# Editing an antibody against a bacterial ABM domain protein

The target was a bacterial ABM domain-containing protein, and the binder was an antibody Fv.

Target sequence: MHRIAKIKVDAKQLDVYKSLLNEQMNTAIKVEPGVLSYTAVADKKDATSIIIFEVYASVEAYQSHILTPHFKKYKDAVKDMVLSLELIDTDVVCQAKKENF

Starting design: VH: QVQLQQSGPRLVRPSQTLSLTCAISGDSVNSGLFPYSWIRQSPSRGLEWLGRTQFRSPWINEYAVSVKSRITVNPDTSRNQFTLQLNSVTPEDTALYYCARPTVDTLANIFSYWGQGTLVTVSS VL: QSALTQPASVSGSPGQSITISCTGTSSDDVDLDYATWYQQHPDKAPKVLLYYVDQRASGVSSRFSGSKSGNTASLTISGLQAEDQADYHCSSLADPDGVVFGGGTKLTVL

In silico complex, binder last:
């Protein structure tokens, strides 16, 4: 399951948001086998526009992920910092990376 | 179906090294998806997580503080297995030893697949 | 000593409800939001019943339920049956070892 999250963040709370996001993403990667990859980037022209590339092993792994205490803590903590959220379900065209990257 | 099959000696003398092997079928030890753990069980301490190995380019090993100075967990990709080595054993290391792995849709520290168990006695 | 404390034993009659507690003894290292329960029958490996306090593993009867209040997680078994006689272990995420187990509880069905 490959997905994109587009997030617009309140500029006054951006540093706090990024800290909470970083904590949630690193926890999920560490403790959830079904969370395969996260890449979160900010637009250089607009730091409040954040895009997350998400890879889950399956729909079931994603459904389990949203029930975890660390995800729920993150969602609750950031709910007033997120101005908009768009979730885009995707099909893989290509997935390549160098060995050991 | 994932299966974990254990092997190793059942009697080890004090001060020697306890060595156990866990053979994996239905999965690859170097997939990078799962840590593979050793857990032991005794009447006095109950269940006790000992350590794990996981392929994260490179191999990452983590060990419980209580045994960290004596334990090594080694993967063997050619045989699709991993081993426990516990050095300098005492009678307090007498326990039922399990290898274990999580499932994809829970946490890495929630063990869904278990080996059959190996009772190891440490005695003169 | 485990960082998670369980009663050594509990008992109940068929059809009754019983509750098994799991209390953190040194709360800084244990996060009971991740409380997990295992059932273990004699001569068998533990089997996951519940995780994240109250989420049932696949195929687990709704007679098994979980809750948390303060620094104590609880497993409740309703409609007690003979086959529920087993050992029950709690666990949770803990620093630095990543996981800690309770001492286990022997459930007897009378």
């Amino acid at each position: 399951m490959h997905r994109i999250a587009k997030i617009k963040v309140d500029a006054k709370q951006l540093d706090v948001y990024k800290s909470l996001l970083n904590e949630q993403m690193n926890t999920a990667i560490k403790v959830e086998p079904g969370v395969l990859s996260y890449t979160a980037v900010a637009d250089k022209k607009d730091a409040t526009s954040i895009i997350i590339f998400e890879v889950y092993a399956s729909v079931e792994a994603y459904q389990s992920h949203i029930l975890t205490p660390h995800f729920k803590k993150y969602k609750d903590a950031v709910k007033d910092m997120v101005l908009s959220l768009e979730l885009i379900d995707t099909d893989v065209v290509c997935q390549a990376k160098k060995e050991n990257f | 179906q994932v299966q974990l099959q254990q092997s190793g000696p059942r009697l080890v003398r004090p001060s020697q090294t306890l060595s156990l092997t866990c053979a994996i079928s239905g999965d690859s030890v170097n997939s990078g998806l799962f840590p593979y753990s050793w857990i032991r069980q005794s009447p006095s301490r109950g269940l006790e997580w000992l350590g794990r190995t996981q392929f994260r380019s490179p191999w990452i090993n983590e060990y419980a503080v209580s045994v960290k100075s004596r334990i090594t967990v080694n993967p063997d990709t050619s045989r699709n297995q991993f081993t426990l080595q516990l050095n300098s054993v005492t009678p307090e290391d007498t326990a039922l030893y399990y290898c274990a792995r999580p499932t994809v849709d829970t946490l890495a520290n929630i063990f869904s697949y278990w080996g059959q168990g190996t009772l190891v006695t440490v005695s003169s | 000593q485990s960082a998670l404390t369980q009663p050594a034993s509990v008992s109940g009659s068929p059809g009754q409800s019983i509750t098994i507690s799991c209390t953190g003894t040194s709360s800084d290292d244990v996060d009971l939001d991740y409380a997990t329960w295992y059932q273990q029958h004699p001569d068998k490996a533990p089997k996951v019943l519940l995780y994240y306090v109250d989420q049932r593993a696949s195929g687990v009867s709704s007679r098994f339920s979980g809750s948390k209040s303060g620094n104590t997680a609880s497993l409740t078994i309703s409609g007690l049956q003979a086959e529920d006689q087993a050992d029950y272990h709690c666990s949770s995420l803990a620093d630095p070892d990543g996981v800690v187990f309770g001492g286990g509880t022997k459930l007897t069905v009378l």

The site centered on two stretches of the target: a helix end and loop around Val31, Pro33 and Gly34, and a largely helical segment from Ser64 to His70. Binder residues are labelled heavy or light, and numbering is sequential along each chain.

Every structure was computed, and every verdict on binding came from a predicted interface score rather than a measurement. Each round began from the best design so far, the parent sequence.

## Round 1

The edits were heavy Phe34→Asn / light Asp33→Glu. The original residues rested against target Pro33 and Pro69, respectively. The variant was inferior by the score and was dropped. It could not be placed reliably on the target, so neither the lost ring nor the longer acid could be blamed.

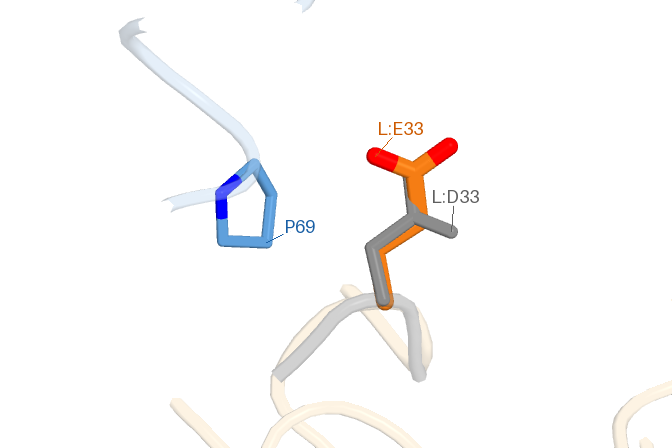
Light Asp33→Glu near target Pro69, with the old side chain gray, the new one orange and the target blue. These views use one predicted model apiece and draw its polar contacts as dashes; a bond that most other predictions lack is treated as absent in the text.

## Round 2

In light Tyr52→Met / light Leu93→Phe, the tyrosine had lain across target Leu67, Thr68 and Pro69, while the leucine had no consistent partner. The pair was predicted to stabilize the complex and entered the parent sequence.

Light Met52 kept the tyrosine's partners, and light Phe93 reached target Val31, although heavy Ala108 lost contact with target Pro33. The larger ring may have covered exposed hydrophobic surface, or flexible methionine may have fitted more closely.

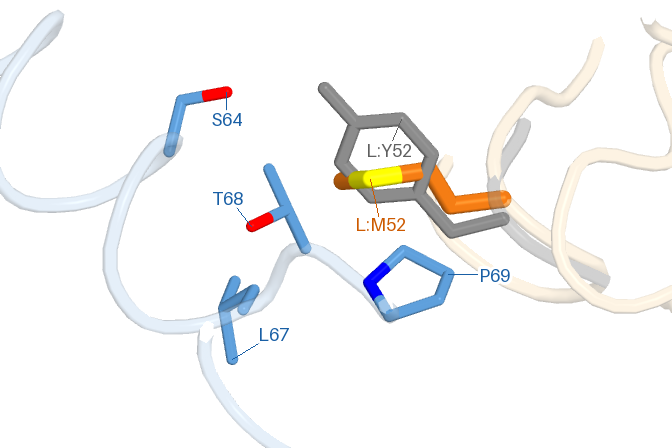
Light Tyr52→Met beside target Ser64, Leu67, Thr68 and Pro69.

## Round 3

Heavy Phe34→Val / light Met52→Tyr shrank a side chain touching target Pro33 and restored tyrosine beside target Leu67, Thr68 and Pro69. The result was inferior by the score and was discarded. Both positions kept their partners, so contacts alone did not explain the decline.

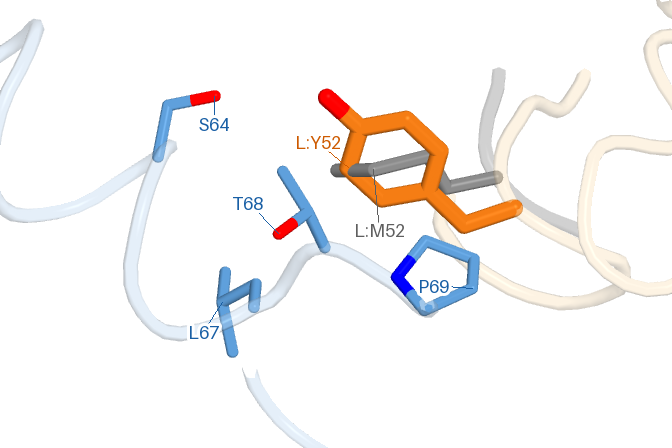
Light Met52→Tyr beside target Ser64, Leu67, Thr68 and Pro69.

## Round 4

Next came light Tyr34→Phe / light Asp97→Thr. The tyrosine had pressed against target Pro69 and hydrogen-bonded to the backbone and side chain of target His70. The aspartate had formed a salt bridge with target Lys30.

These edits were predicted to destabilize the complex greatly and were not kept. No dependable binding arrangement emerged. Phenylalanine lacks the hydroxyl and threonine lacks the charge, so either loss could have mattered.

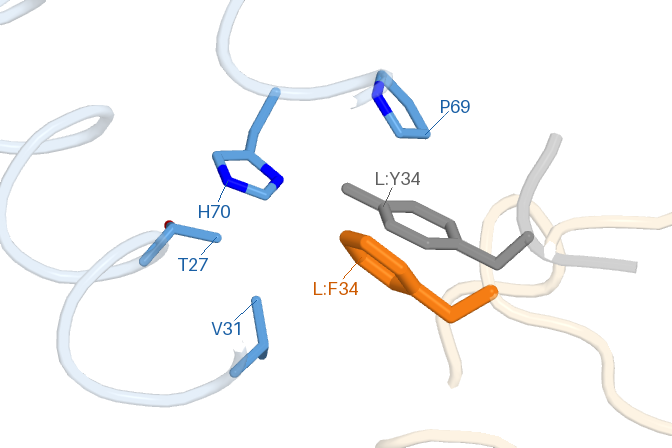
Light Tyr34→Phe with target Thr27, Val31, Pro69 and His70.

## Round 5

Heavy Asp105→Leu / heavy Ala108→Gly altered CDR-H3. The aspartate's backbone had hydrogen-bonded to target Ser64, while the alanine had touched target Val31 and bonded to it backbone to backbone. The variant was far inferior by the score, and the parent sequence stood.

The antibody shifted, with heavy Leu105 against target Pro33 and Gly34, and heavy Gly108 retaining only its hydrogen bond. Despite new contacts elsewhere, heavy Phe34 left target Pro33, and heavy Val104 lost its backbone bond to target Gly34. Added hydrophobicity or flexibility may have favored a poorer loop placement.

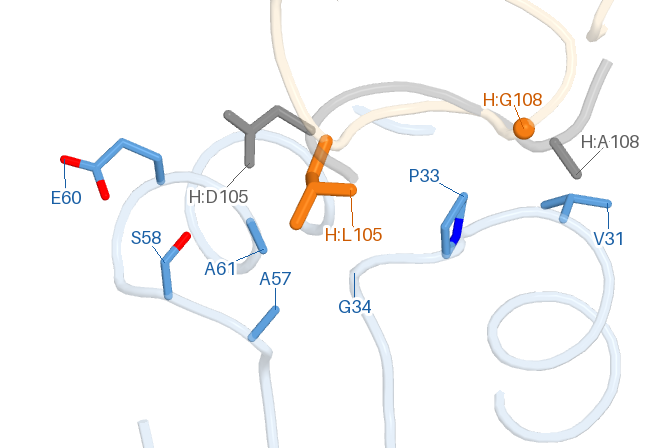
Heavy Asp105→Leu / heavy Ala108→Gly among target residues including Val31, Pro33 and Gly34.

## Round 6

Heavy Pro102→Ile / heavy Val104→Leu replaced a proline lying against target Pro33 and a valine sharing a backbone hydrogen bond with target Gly34. Strong destabilization was predicted, and both edits were dropped. The antibody's position became uncertain. Proline and valine restrict backbone shape, so replacing them may have loosened the loop.

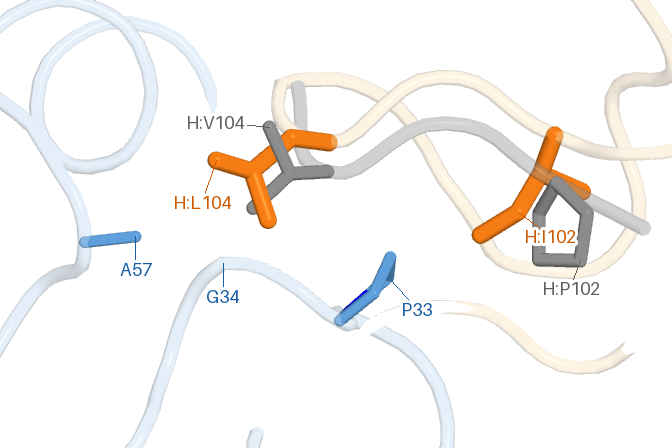
Heavy Pro102→Ile / heavy Val104→Leu near target Pro33, Gly34 and Ala57.

## Round 7

Light Pro96→Met changed a CDR-L3 residue with no lasting target contact. This single edit was superior by the score and joined the parent sequence. The methionine settled against target Val31, suggesting that its long, nonpolar side chain bridged a gap that proline could not.

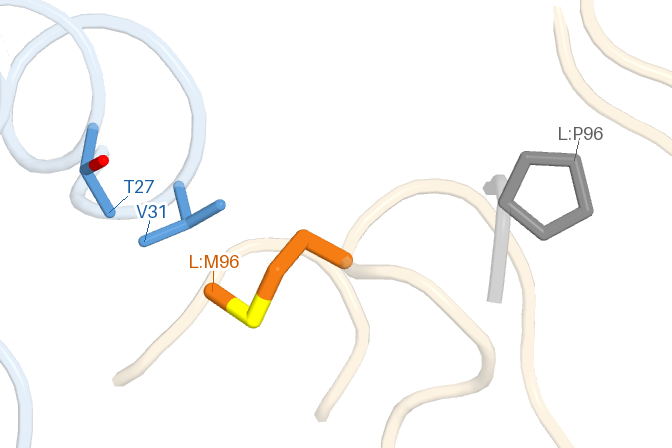
Light Pro96→Met near target Thr27 and Val31, with the old binder overlaid on the new pose.

## Round 8

Light Asp33→Ile replaced the acid beside target Pro69 with a branched hydrocarbon. It was predicted to destabilize the complex severely and was rejected.

Isoleucine still touched that proline, and heavy Leu107 and Ala108 gained packing contacts. However, light Tyr34 lost its bond to the target His70 backbone, and light Met96 left target Val31. The short, polar aspartate may have helped position the light-chain loops.

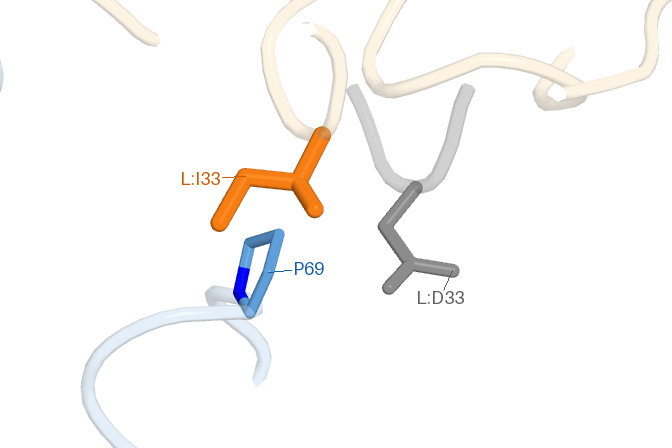
Light Asp33→Ile beside target Pro69.

## Round 9

Heavy Thr103→Asn exchanged a residue that only grazed target Pro33. The variant was essentially level by the score, so the parent sequence stayed. Asparagine remained just as peripheral, which probably explained why this polar swap mattered little.

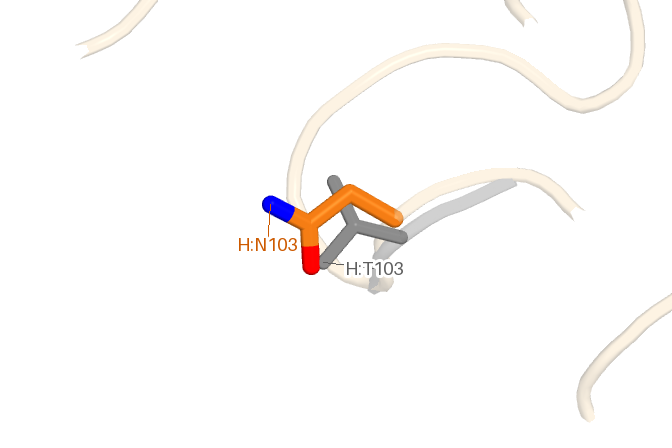
Heavy Thr103→Asn, with no target residue near enough to show.

## Round 10

The edits were heavy Asp105→Gln / heavy Thr106→Gly. The aspartate's backbone had bonded to target Ser64, and the threonine had skimmed target Val31, Glu32, Pro33 and Ser64. The pair was inferior by the score and was set aside.

Heavy Gly106 took over the Ser64 bond, while heavy Gln105 made only glancing contacts. Heavy Leu33 and Leu107 gained packing, but light Tyr34 lost its bond to the target His70 backbone, which perhaps outweighed those gains.

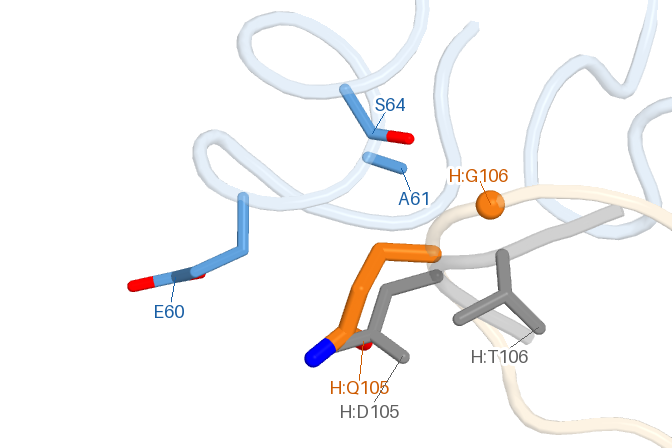
Heavy Asp105→Gln / heavy Thr106→Gly near target Glu60, Ala61 and Ser64.

## Round 11

Heavy Pro102→Leu / light Tyr34→Leu removed a proline now only brushing target Pro33, along with the tyrosine engaging target Pro69 and His70. The variant was far inferior by the score and was abandoned. No reliable pose was found. Leucine cannot supply the hydroxyl's hydrogen bonds, though losing proline's rigidity may also have contributed.

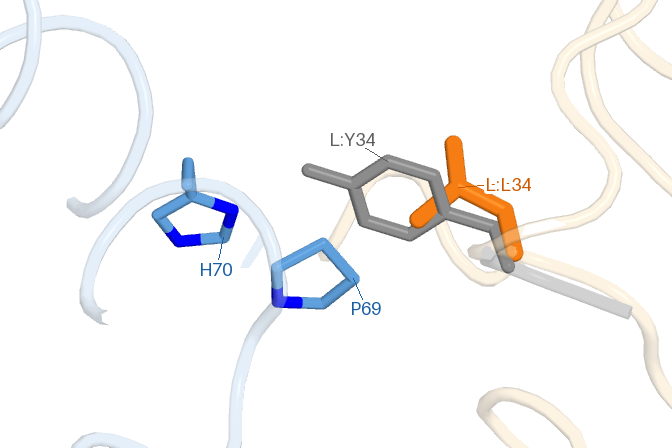
Light Tyr34→Leu near target Pro69 and His70, with the variant overlaid on the parent's pose.

## Round 12

In heavy Val104→Tyr / light Asp33→Met, the valine had bonded to target Gly34 through their backbones, and the aspartate had met target Pro69. The edits were predicted to destabilize the complex markedly and were not retained.

Both contacts survived, and heavy Ala108 even gained one with target Pro33, leaving the decline unexplained. Round 8 made the aspartate's removal a suspect, but tyrosine's bulk could not be excluded.

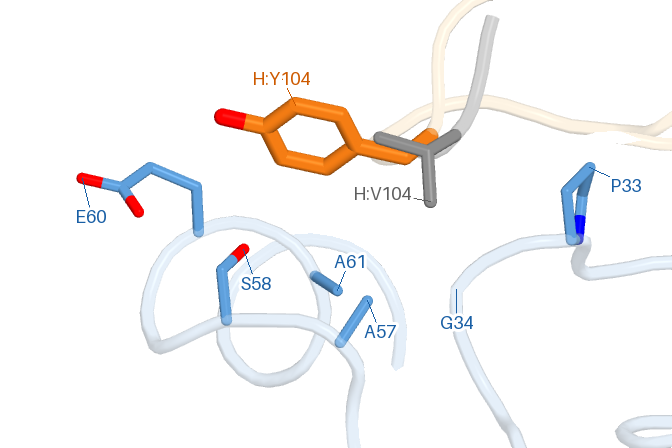
Heavy Val104→Tyr among target residues including Pro33, Gly34 and Ala57.

## Round 13

Heavy Leu33→Val / light Tyr34→Leu changed a residue at the fringe of target Pro33 and Leu36, plus the partner of target Pro69 and His70. By the score, the result was greatly inferior, leaving the parent sequence unchanged.

Heavy Val33 met target Ala57, and light Leu34 touched target Val31 and Pro69 without bonding to His70. Other heavy-chain contacts formed, but heavy Phe34, heavy Val104 and light Met52 lost their links to target Pro33, Gly34 and Leu67, respectively. The new contacts apparently could not replace the old network.

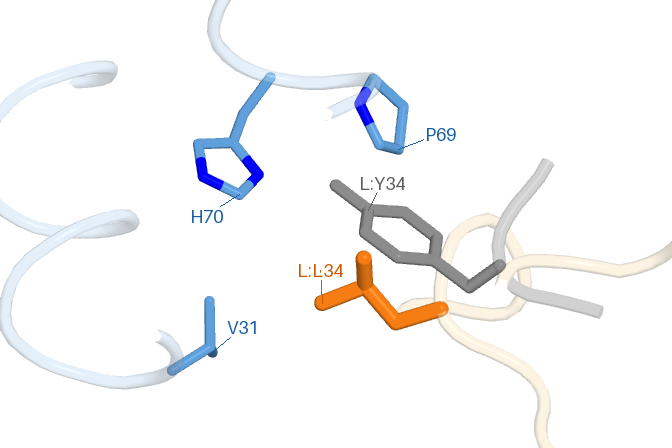
Light Tyr34→Leu with target Val31, Pro69 and His70.

## Round 14

Heavy Leu33→Ile / heavy Thr106→Gly involved two marginal contacts: the leucine near target Pro33 and Leu36, and the threonine near target Val31 through Pro33 and Ser64. The variant was superior by the score and became the parent sequence.

Heavy Ile33 nestled against target Pro33, while heavy Gly106 stayed peripheral. Isoleucine's branching may have suited the proline ring, although neither edit was tested alone.

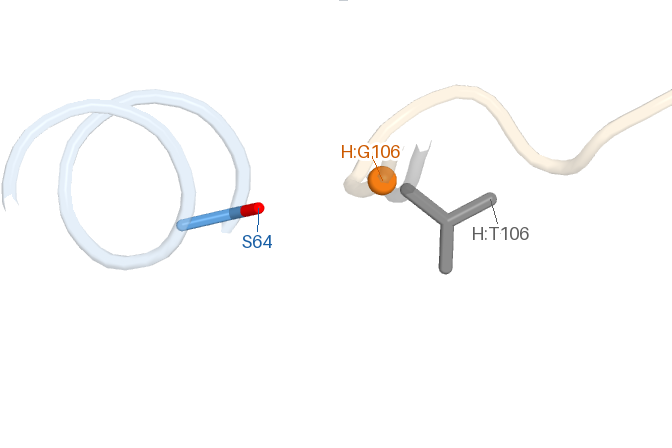
Heavy Thr106→Gly beside target Ser64.

## Round 15

Before heavy Leu107→Ile / light Tyr34→Trp, the leucine had leaned on target Val31, and the tyrosine had engaged target Pro69 and His70. A large destabilization was predicted, and the pair was discarded.

Heavy Ile107 made only faint contacts. Light Trp34 lay against both of the tyrosine's partners but formed no hydrogen bonds with them. Looser packing, lost bonds or both were plausible causes.

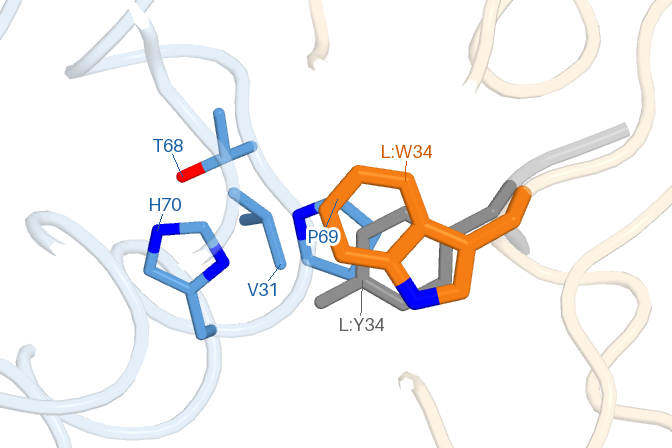
Light Tyr34→Trp with target Val31, Thr68, Pro69 and His70.

## Round 16

Light Met96→Gln replaced a side chain touching target Val31 with a polar one of similar length. The edit was inferior by the score and was not adopted.

Glutamine found no steady partner. The salt bridge to target Lys30 passed from light Asp97 to heavy Glu62, and heavy Ile33 reached target Leu36. Together with round 7, this suggested that light position 96 needed both reach and nonpolar character.

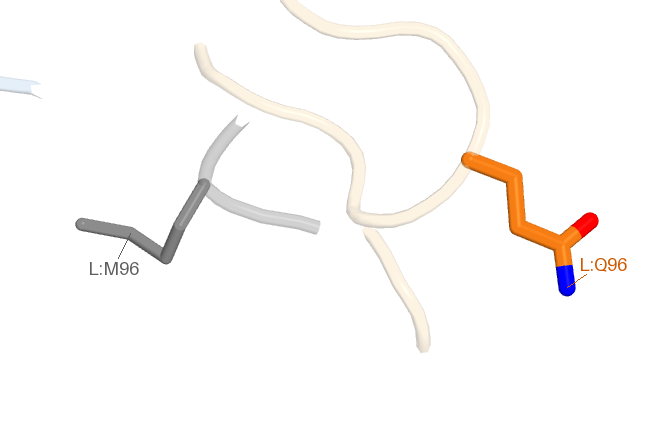
Light Met96→Gln, with the old binder overlaid on the new pose and no target residue in range.

## The resulting design and its lessons

The best design came from round 14 and carried heavy Leu33→Ile / heavy Thr106→Gly / light Tyr52→Met / light Leu93→Phe / light Pro96→Met. It was far superior to the start by the score, with a confidently predicted interface.

Final design: VH: QVQLQQSGPRLVRPSQTLSLTCAISGDSVNSGIFPYSWIRQSPSRGLEWLGRTQFRSPWINEYAVSVKSRITVNPDTSRNQFTLQLNSVTPEDTALYYCARPTVDGLANIFSYWGQGTLVTVSS VL: QSALTQPASVSGSPGQSITISCTGTSSDDVDLDYATWYQQHPDKAPKVLLYMVDQRASGVSSRFSGSKSGNTASLTISGLQAEDQADYHCSSFADMDGVVFGGGTKLTVL

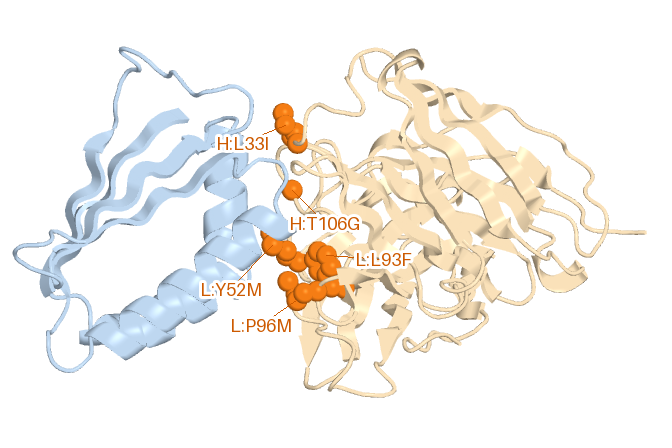
The final complex, with the target pale blue, the binder pale orange and the changed side chains as orange spheres.

The predictions favored nonpolar side chains around the target's hydrophobic residues. Heavy Leu107, heavy Ala108, light Phe93 and light Met96 surrounded target Val31, with methionine's benefit shown by single edits. Heavy Ile33, Phe34 and Pro102 covered target Pro33, and light Met52 spanned target Leu67 to Pro69.

They also favored specific polar partners: light Tyr34 with its hydroxyl for target His70, light Asp33 beside target Pro69, and acidic light Asp97 opposite target Lys30. The backbones of heavy Val104, Asp105 and Ala108 bonded to target Gly34, Ser64 and Val31, respectively, so CDR-H3 shape probably mattered too.

The predictions argued against polar glutamine at light position 96 and hydrophobic replacements for light Asp33. On the less certain evidence of paired edits, they also discouraged replacing light Tyr34, shrinking heavy Phe34, or putting larger side chains at heavy positions 102 and 104.